# A minibinder on a Gordonia rhodanese domain, one mutant at a time

The starting design is a helical, 68-residue minibinder that sits against a helix of its target, a rhodanese domain-containing protein from Gordonia. Structures and outcomes alike are computed: a prediction, not an experiment, ranks each mutant.

Target sequence: MTASVVSSALAPSAASVFAVAPPTVAPAPSAPLSLRVEDYASAVAAGATPVDVRSHRRRQLDGALFGALAIDAVEVLDRLTPDTPDSLRTARPDSRWVLVSEDGHEAEWLAWHLQARGVHGAVFVVGGHRRMRSARVNGRIRPDDLAVISAHES

Starting binder: PSELAQHFRGIANAIAAQAERPDSLSEAASLARGDGRELVEEIRTSTDDATIIRAFERLRELYFRRLR

Folding the sequences together gives this model.
Amino acid sequence: MTASVVSSALAPSAASVFAVAPPTVAPAPSAPLSLRVEDYASAVAAGATPVDVRSHRRRQLDGALFGALAIDAVEVLDRLTPDTPDSLRTARPDSRWVLVSEDGHEAEWLAWHLQARGVHGAVFVVGGHRRMRSARVNGRIRPDDLAVISAHES
Amino acid sequence: PSELAQHFRGIANAIAAQAERPDSLSEAASLARGDGRELVEEIRTSTDDATIIRAFERLRELYFRRLR
């Protein structure tokens, strides 16, 4: 092989006639947004962090969700959106959050907002804490739950 | 469009995509197939920021009213 080729520095990028600017990044397909109550324990065991978005008053009336972060709905976007002044230390784009509201509807809207902010692991429990109470799914405090909760606080 | 309008459009696009999934339990996706269909399309296609924002607020109102 006797040919030596010096790399050309030419990069004519403007030749595309019907230049649809290529999308910089296509959004990855999202996982299903909703979570059934019967799948809640499996999701938490797999590493998702439960977040009780009910008001403090509602938690007092109907009981806390054990092992979950307690973040009122009005604070959820500020606390769980990465890289904001109020973000939890552990809030990352790849974080997996299981949002629990009273009947599932507020949690669904929060999950849509989080996913639009790049948190694609945000899901909500269909039927909310009300359905979890009916199904007797109330979480458990495990030996490691206090460490997990502490790691999420900033 | 503004950052807020782009954010709301992103949500509307995601809801529309979820509405195409047969296994979805999302009530927002169900709304996008029914009474909210025109609002979702307005958010996705309008060139006016105020229109996008207003349509998104109406979509949220319709969602919570429907589920009372």
């Amino acid at each position: 092989m006797t040919a030596s080729v010096v790399s050309s520095a030419l990069a004519p990028s403007a030749a595309s006639v019907f230049a649809v600017a290529p999308p910089t990044v296509a959004p990855a397909p999202s996982a299903p947004l909703s979570l059934r109550v019967e799948d809640y324990a499996s999701a938490v065991a797999a590493g998702a962090t439960p977040v009780d978005v009910r008001s403090h008053r509602r938690r007092q009336l109907d009981g806390a969700l054990f092992g979950a972060l307690a973040i009122d709905a009005v604070e959820v976007l500020d606390r769980l959106t990465p890289d904001t002044p109020d973000s939890l230390r552990t809030a990352r784009p790849d974080s997996r959050w299981v949002l629990v509201s009273e009947d599932g509807h507020e949690a669904e809207w929060l999950a849509w907002h989080l996913q639009a902010r790049g948190v694609h692991g945000a899901v909500f429990v269909v039927g909310g804490h009300r359905r979890m109470r009916s199904a007797r799914v109330n979480g458990r405090i495990r030996p490691d739950d206090l460490a997990v909760i502490s790691a999420h606080e900033s | 469009p503004s950052e807020l309008a782009q954010h709301f459009r992103g949500i509307a696009n995601a809801i529309a995509a979820q509405a195409e999934r047969p296994d979805s339990l999302s009530e927002a996706a169900s709304l996008a197939r029914g009474d909210g269909r025109e609002l979702v399309e307005e958010i996705r296609t309008s060139t006016d920021d105020a229109t996008i924002i207003r349509a998104f607020e109406r979509l949220r109102e319709l969602y919570f009213r429907r589920l009372r």

The binder's first helix lies across target residues W112, H113 and A116, while its fourth covers H105 and W109. The binder loop leading into the second helix reaches the target's E108. Each mutant is compared with the parent sequence, meaning the best design up to that point.

## Around the target's E108 and W112

If Y63L goes into the binder, is the complex more or less stable? Far less stable, the prediction says. In the parent sequence, Y63 on the fourth helix rests against target H105, E108 and W109 and hydrogen bonds to E108. Leucine has neither the ring nor the hydroxyl, which probably explains the loss, though the mutant cannot be reliably placed on the target.

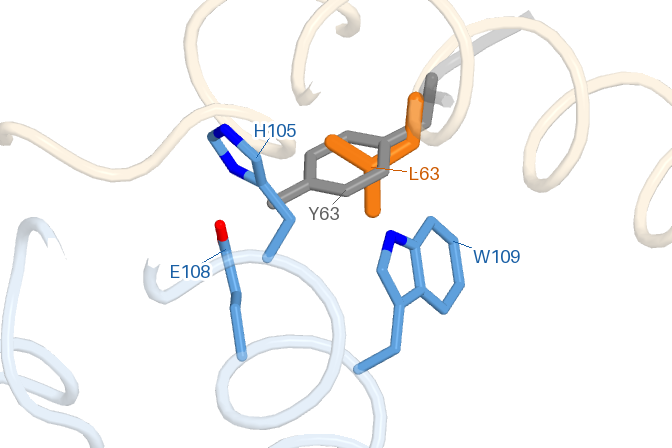
Y63L overlaid on the parent's pose, with the old side chain in gray, the new one in orange and target H105, E108 and W109 in blue. Dashes in these pictures mark polar contacts in a single prediction; the text counts only contacts that most of the models share.

Should L25R/Y63A be considered a downgrade? Yes, a large predicted downgrade, with no dependable bound structure. The binder's loop residue L25 normally leans on target R36 and V126, so arginine would bring one positive charge up to another. Alanine meanwhile removes the ring at position 63. Either mutation could be responsible.

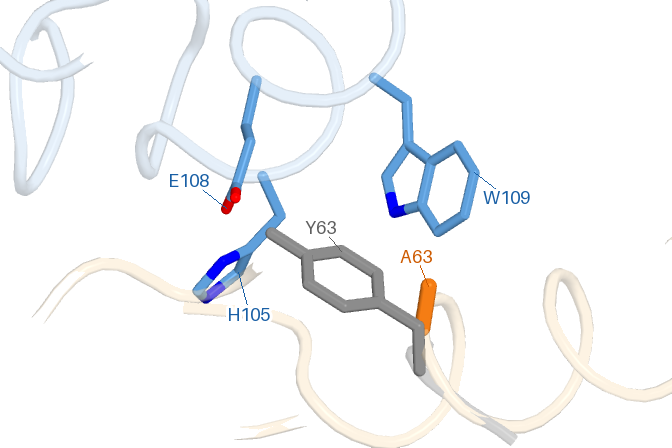
Y63A overlaid on the parent's pose, beside target H105, E108 and W109.

Is S26F likely to hurt the interaction? Yes, it is expected to hurt badly. The binder's S26, just before the second helix, hydrogen bonds to target E108. Phenylalanine cannot make that bond and needs much more room, which may be why no convincing complex emerges.

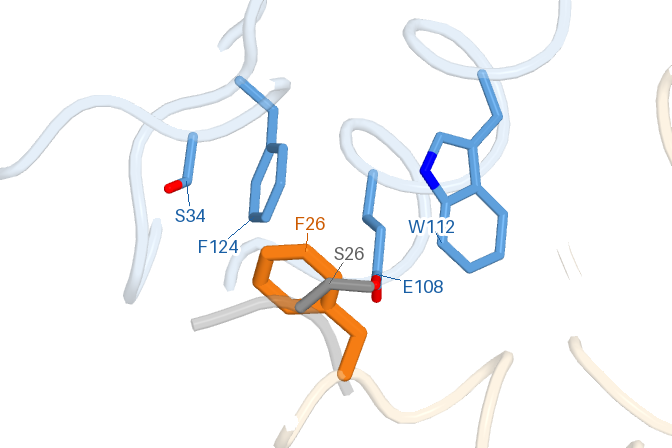
S26F with target S34, E108, W112 and F124.

Does S26M leave the binder holding the target any differently? Yes, its predicted binding is much weaker, and its placement is uncertain. Methionine is more flexible than phenylalanine, yet it too lacks serine's hydroxyl for target E108. Flexibility seems to be no substitute for a short hydrogen bond donor.

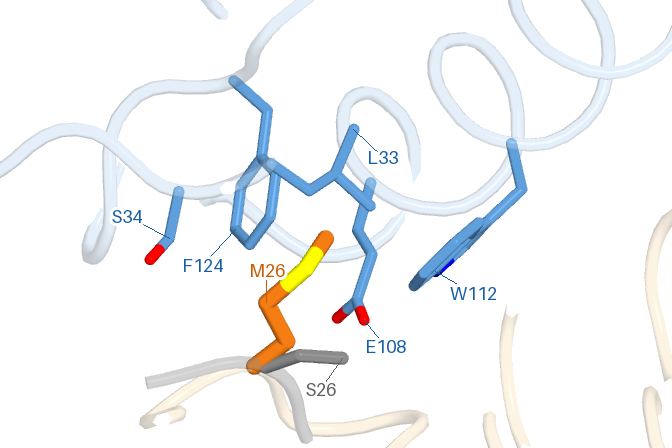
S26M overlaid on the parent's pose, among target L33, S34, E108, W112 and F124.

Does A14L/A28I impair binding? Yes, computed binding is severely impaired. These binder alanines, on the first and second helices, both touch target W112. Larger side chains could crowd the tryptophan and disturb the hydrogen bond from the binder's A28 backbone to target E108. No trustworthy structure confirms this, and the two mutations cannot be judged separately.

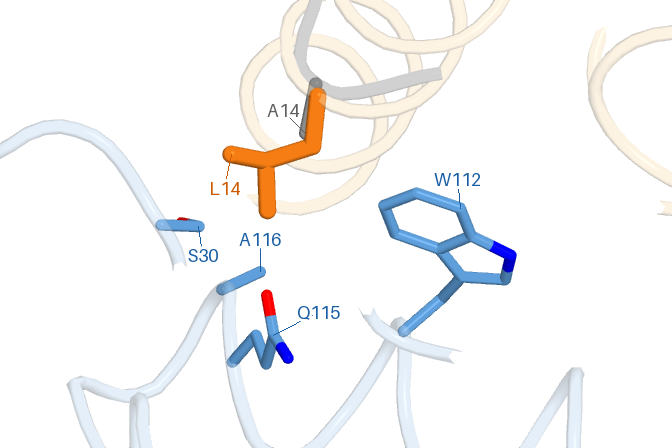
A14L overlaid on the parent's pose, near target S30, W112, Q115 and A116.

Does S26R make this a weaker binder? Yes, it is predicted to be far weaker, with no clear way of sitting on the target. Arginine could in principle replace serine's hydrogen bond to target E108 with a salt bridge. But like phenylalanine and methionine it is much larger than serine, which suggests that fit matters more here than complementary charge.

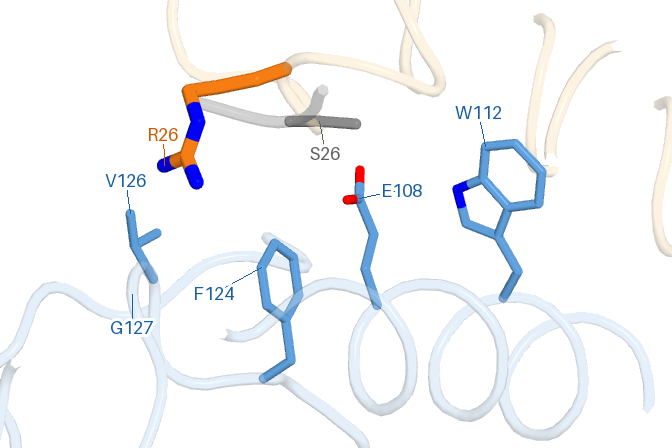
S26R with target E108, W112, F124, V126 and G127.

With L25Q/Y63F in the binder, is the complex more or less stable? The modelled complex is much less stable, and its geometry is unresolved. Phenylalanine keeps the ring of binder Y63 but drops the hydroxyl that bonds to target E108. Glutamine puts a polar group where leucine meets target R36 and V126. Since both change together, the loss cannot be pinned on the hydroxyl.

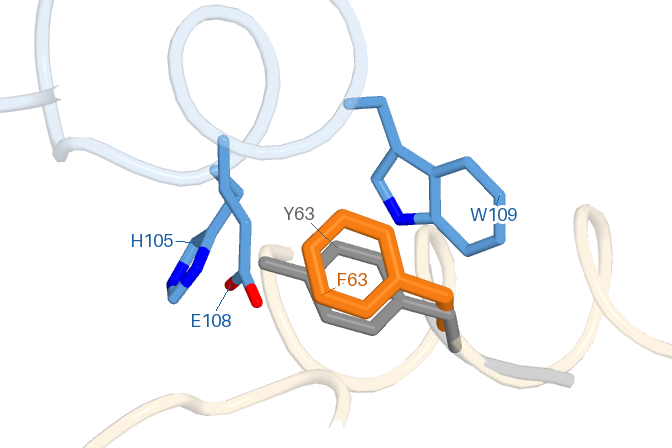
Y63F overlaid on the parent's pose, beside target H105, E108 and W109.

## The binder's first two helices and the loop between them

Does A29G count as a downgrade? Yes, a steep one in the prediction, leaving no reliable placement. Binder A29 only grazes target E108, so lost contact explains little. Glycine tends to destabilize helices, and here it may loosen the start of the second helix, whose backbone hydrogen bonds to that glutamate.

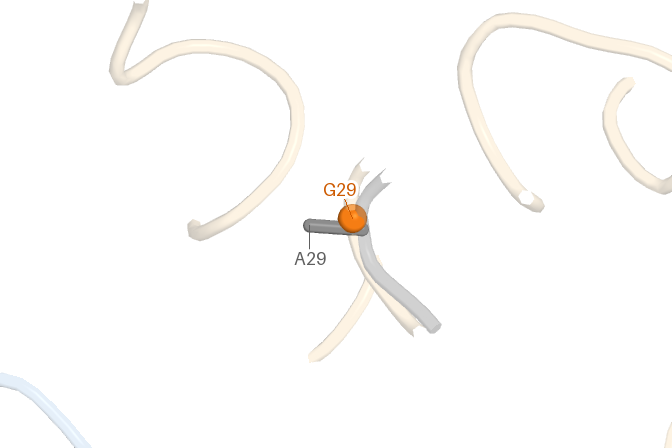
A29G overlaid on the parent's pose, with no target residue near enough to draw.

Is I15V likely to harm the interaction? Yes, the predicted harm is large. On the binder's first helix, I15 presses against target W112. Valine is just one carbon smaller, yet the mutant has no well-defined position on the target. Isoleucine's extra reach may be needed to close the packing around the tryptophan.

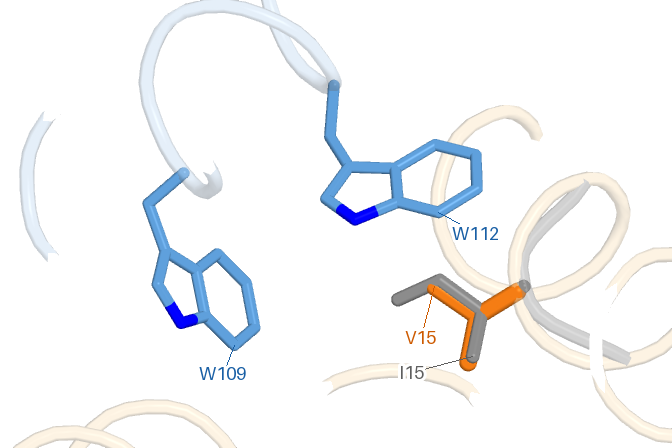
I15V overlaid on the parent's pose, next to target W109 and W112.

Does L25E bind any differently from the parent sequence? Yes, it is computed to bind far more weakly, without a credible bound arrangement. Glutamate might look like a partner for target R36, but leucine offers a nonpolar surface to both R36 and V126. Losing that surface is a plausible cause, and one consistent with the double mutants carrying L25R and L25Q.

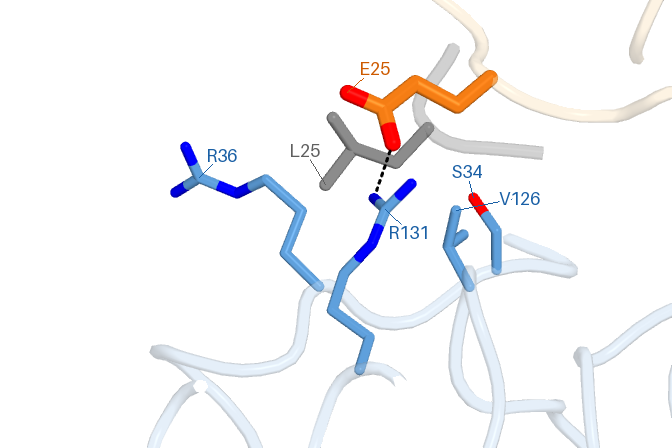
L25E with target S34, R36, V126 and R131.

Does E27K impair binding to the target? No, it greatly improves predicted binding. Binder residue 27 opens the second helix, and its backbone hydrogen bonds to target E108 both before and after, so the contacts do not explain the gain. Charge may: the target carries E106 and E108 on this stretch, and lysine would turn repulsion into attraction. E27K joins the parent sequence.

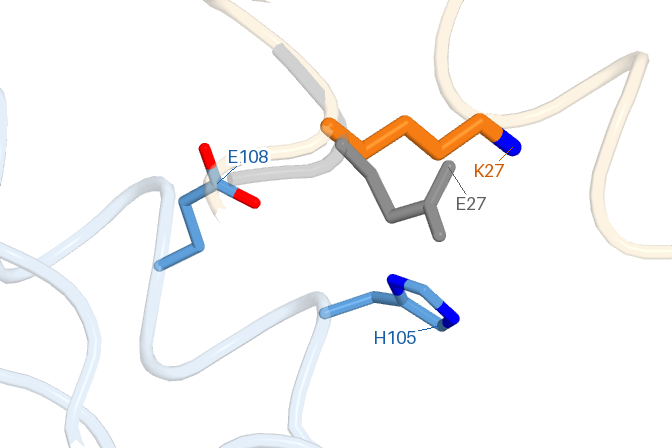
E27K with target H105 and E108.

Does adding G10I make for a weaker binder? No, it is predicted to be stronger. Glycine at this spot on the binder's first helix makes no lasting contact, whereas isoleucine reaches target A116. The added nonpolar packing probably helps, and replacing glycine may also steady the helix. G10I is carried forward with E27K.

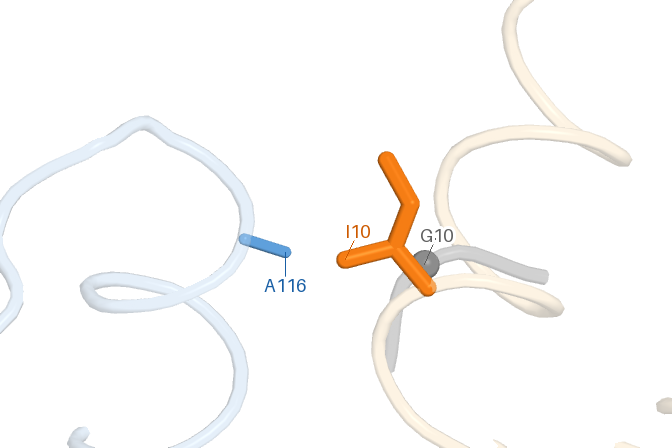
G10I with target A116.

If H7L/I15Q goes in, is the complex more or less stable? Far less stable, as modelled. Binder H7 hydrogen bonds to target H113 and lies against H113 and A116, but leucine keeps only the A116 contact. Binder Q15 still meets target W112, though with a polar side chain in place of a greasy one.

The binder also shifts, bringing its F8 against target H113 and losing a backbone hydrogen bond that the parent sequence makes between its L25 and target S34. Either mutation, or both, could drive the decline.

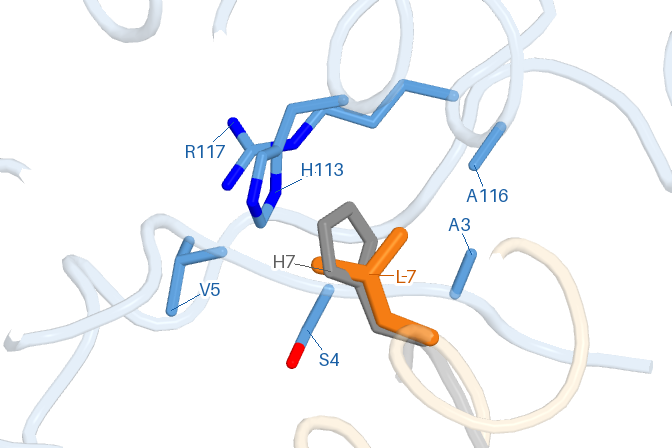
H7L with the old binder overlaid on the new pose, near target A3, S4, V5, H113, A116 and R117.

Should I11D be considered a downgrade? Yes, a major one by prediction. Binder I11 nestles among target W112, H113 and A116, at the middle of the first helix's footprint. Aspartate would bury a negative charge in that largely nonpolar patch, a likely reason the mutant cannot be placed with any certainty.

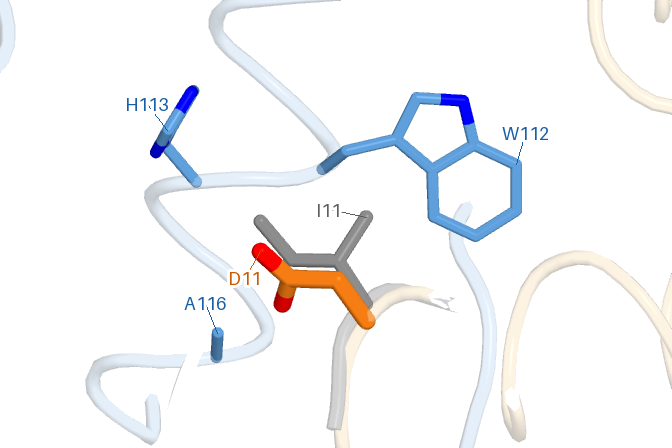
I11D overlaid on the parent's pose, against target W112, H113 and A116.

## The edges of the interface

Is E3P likely to hurt the interaction? No, the predicted interaction stays about the same. Neither glutamate nor proline at binder position 3 keeps in touch with the target, and the first turn of a helix often tolerates proline. The mutation is not carried forward.

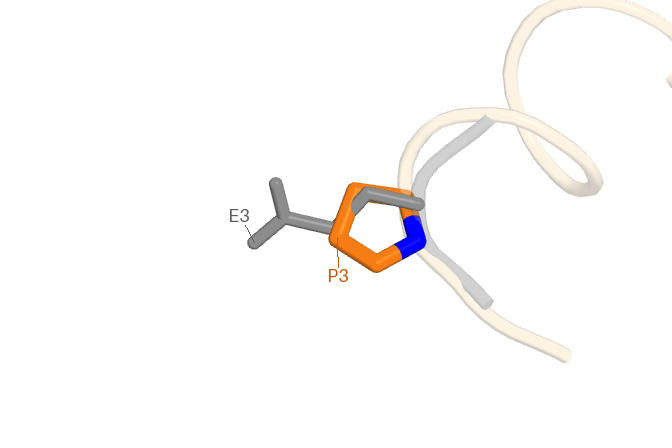
E3P, with no target residue near enough to draw.

Does S30R/L67Y leave the binder holding the target any differently? Yes, it is expected to bind more strongly. Binder position 30, on the second helix, has no consistent target contact as serine or arginine. Binder L67 touches target H105 in the starting design but no longer does so steadily in the parent sequence. Tyrosine there lies against H105 and adds a backbone hydrogen bond to it.

Elsewhere, binder I15 and A28 gain contact with target W109, and binder Y63 moves a hydrogen bond from the backbone of target H105 to its side chain. Y67 is the more visible change, but R30 could contribute through charge, so the credit stays with the pair. Both are kept.

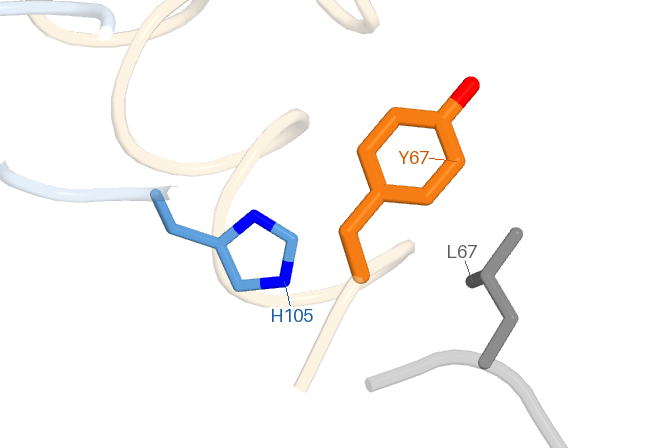
L67Y with the old binder overlaid on the new pose, beside target H105.

## The whole interface

The best design of the series is G10I/E27K/S30R/L67Y, which has a confidently modelled interface and is predicted to bind far better than the start.

Final binder: PSELAQHFRIIANAIAAQAERPDSLSKAARLARGDGRELVEEIRTSTDDATIIRAFERLRELYFRRYR

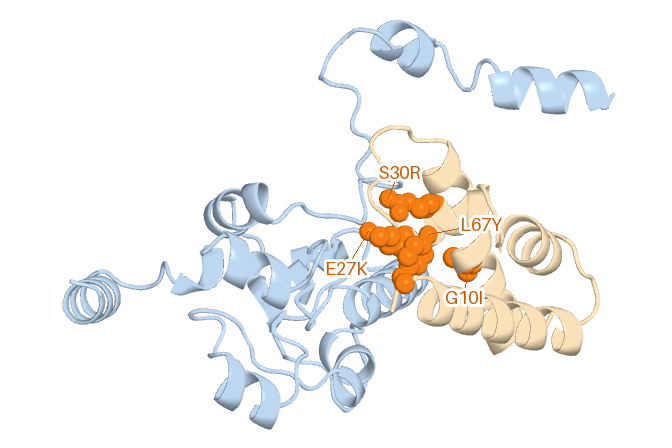
The final complex, with the target in pale blue, the binder in pale orange and side chains that differ from the start as orange spheres.

The predictions favor a binder that wraps the target's W109 and W112 in closely fitted, mostly nonpolar side chains. That means isoleucine at binder positions 11 and 15 and probably small residues at 14 and 28, with F56, L59, Y63 and F64 covering W109 from the fourth helix. Binder I10 extends the patch to target A116, H7 supplies a hydrogen bond to target H113, and L25 gives target R36 and V126 a hydrophobic neighbor.

They also favor well-placed hydrogen bonds to target E108, from a small serine at binder position 26, the backbone at 27 and 28, and a tyrosine at 63. Lysine is much preferred to glutamate at 27, and R30 with Y67 helps as a pair. The things to avoid in the binder are bulk at 26, negative charge at 11, 25 or 27, glycine at 29, a shorter side chain at 15, and giving up the tyrosine at 63.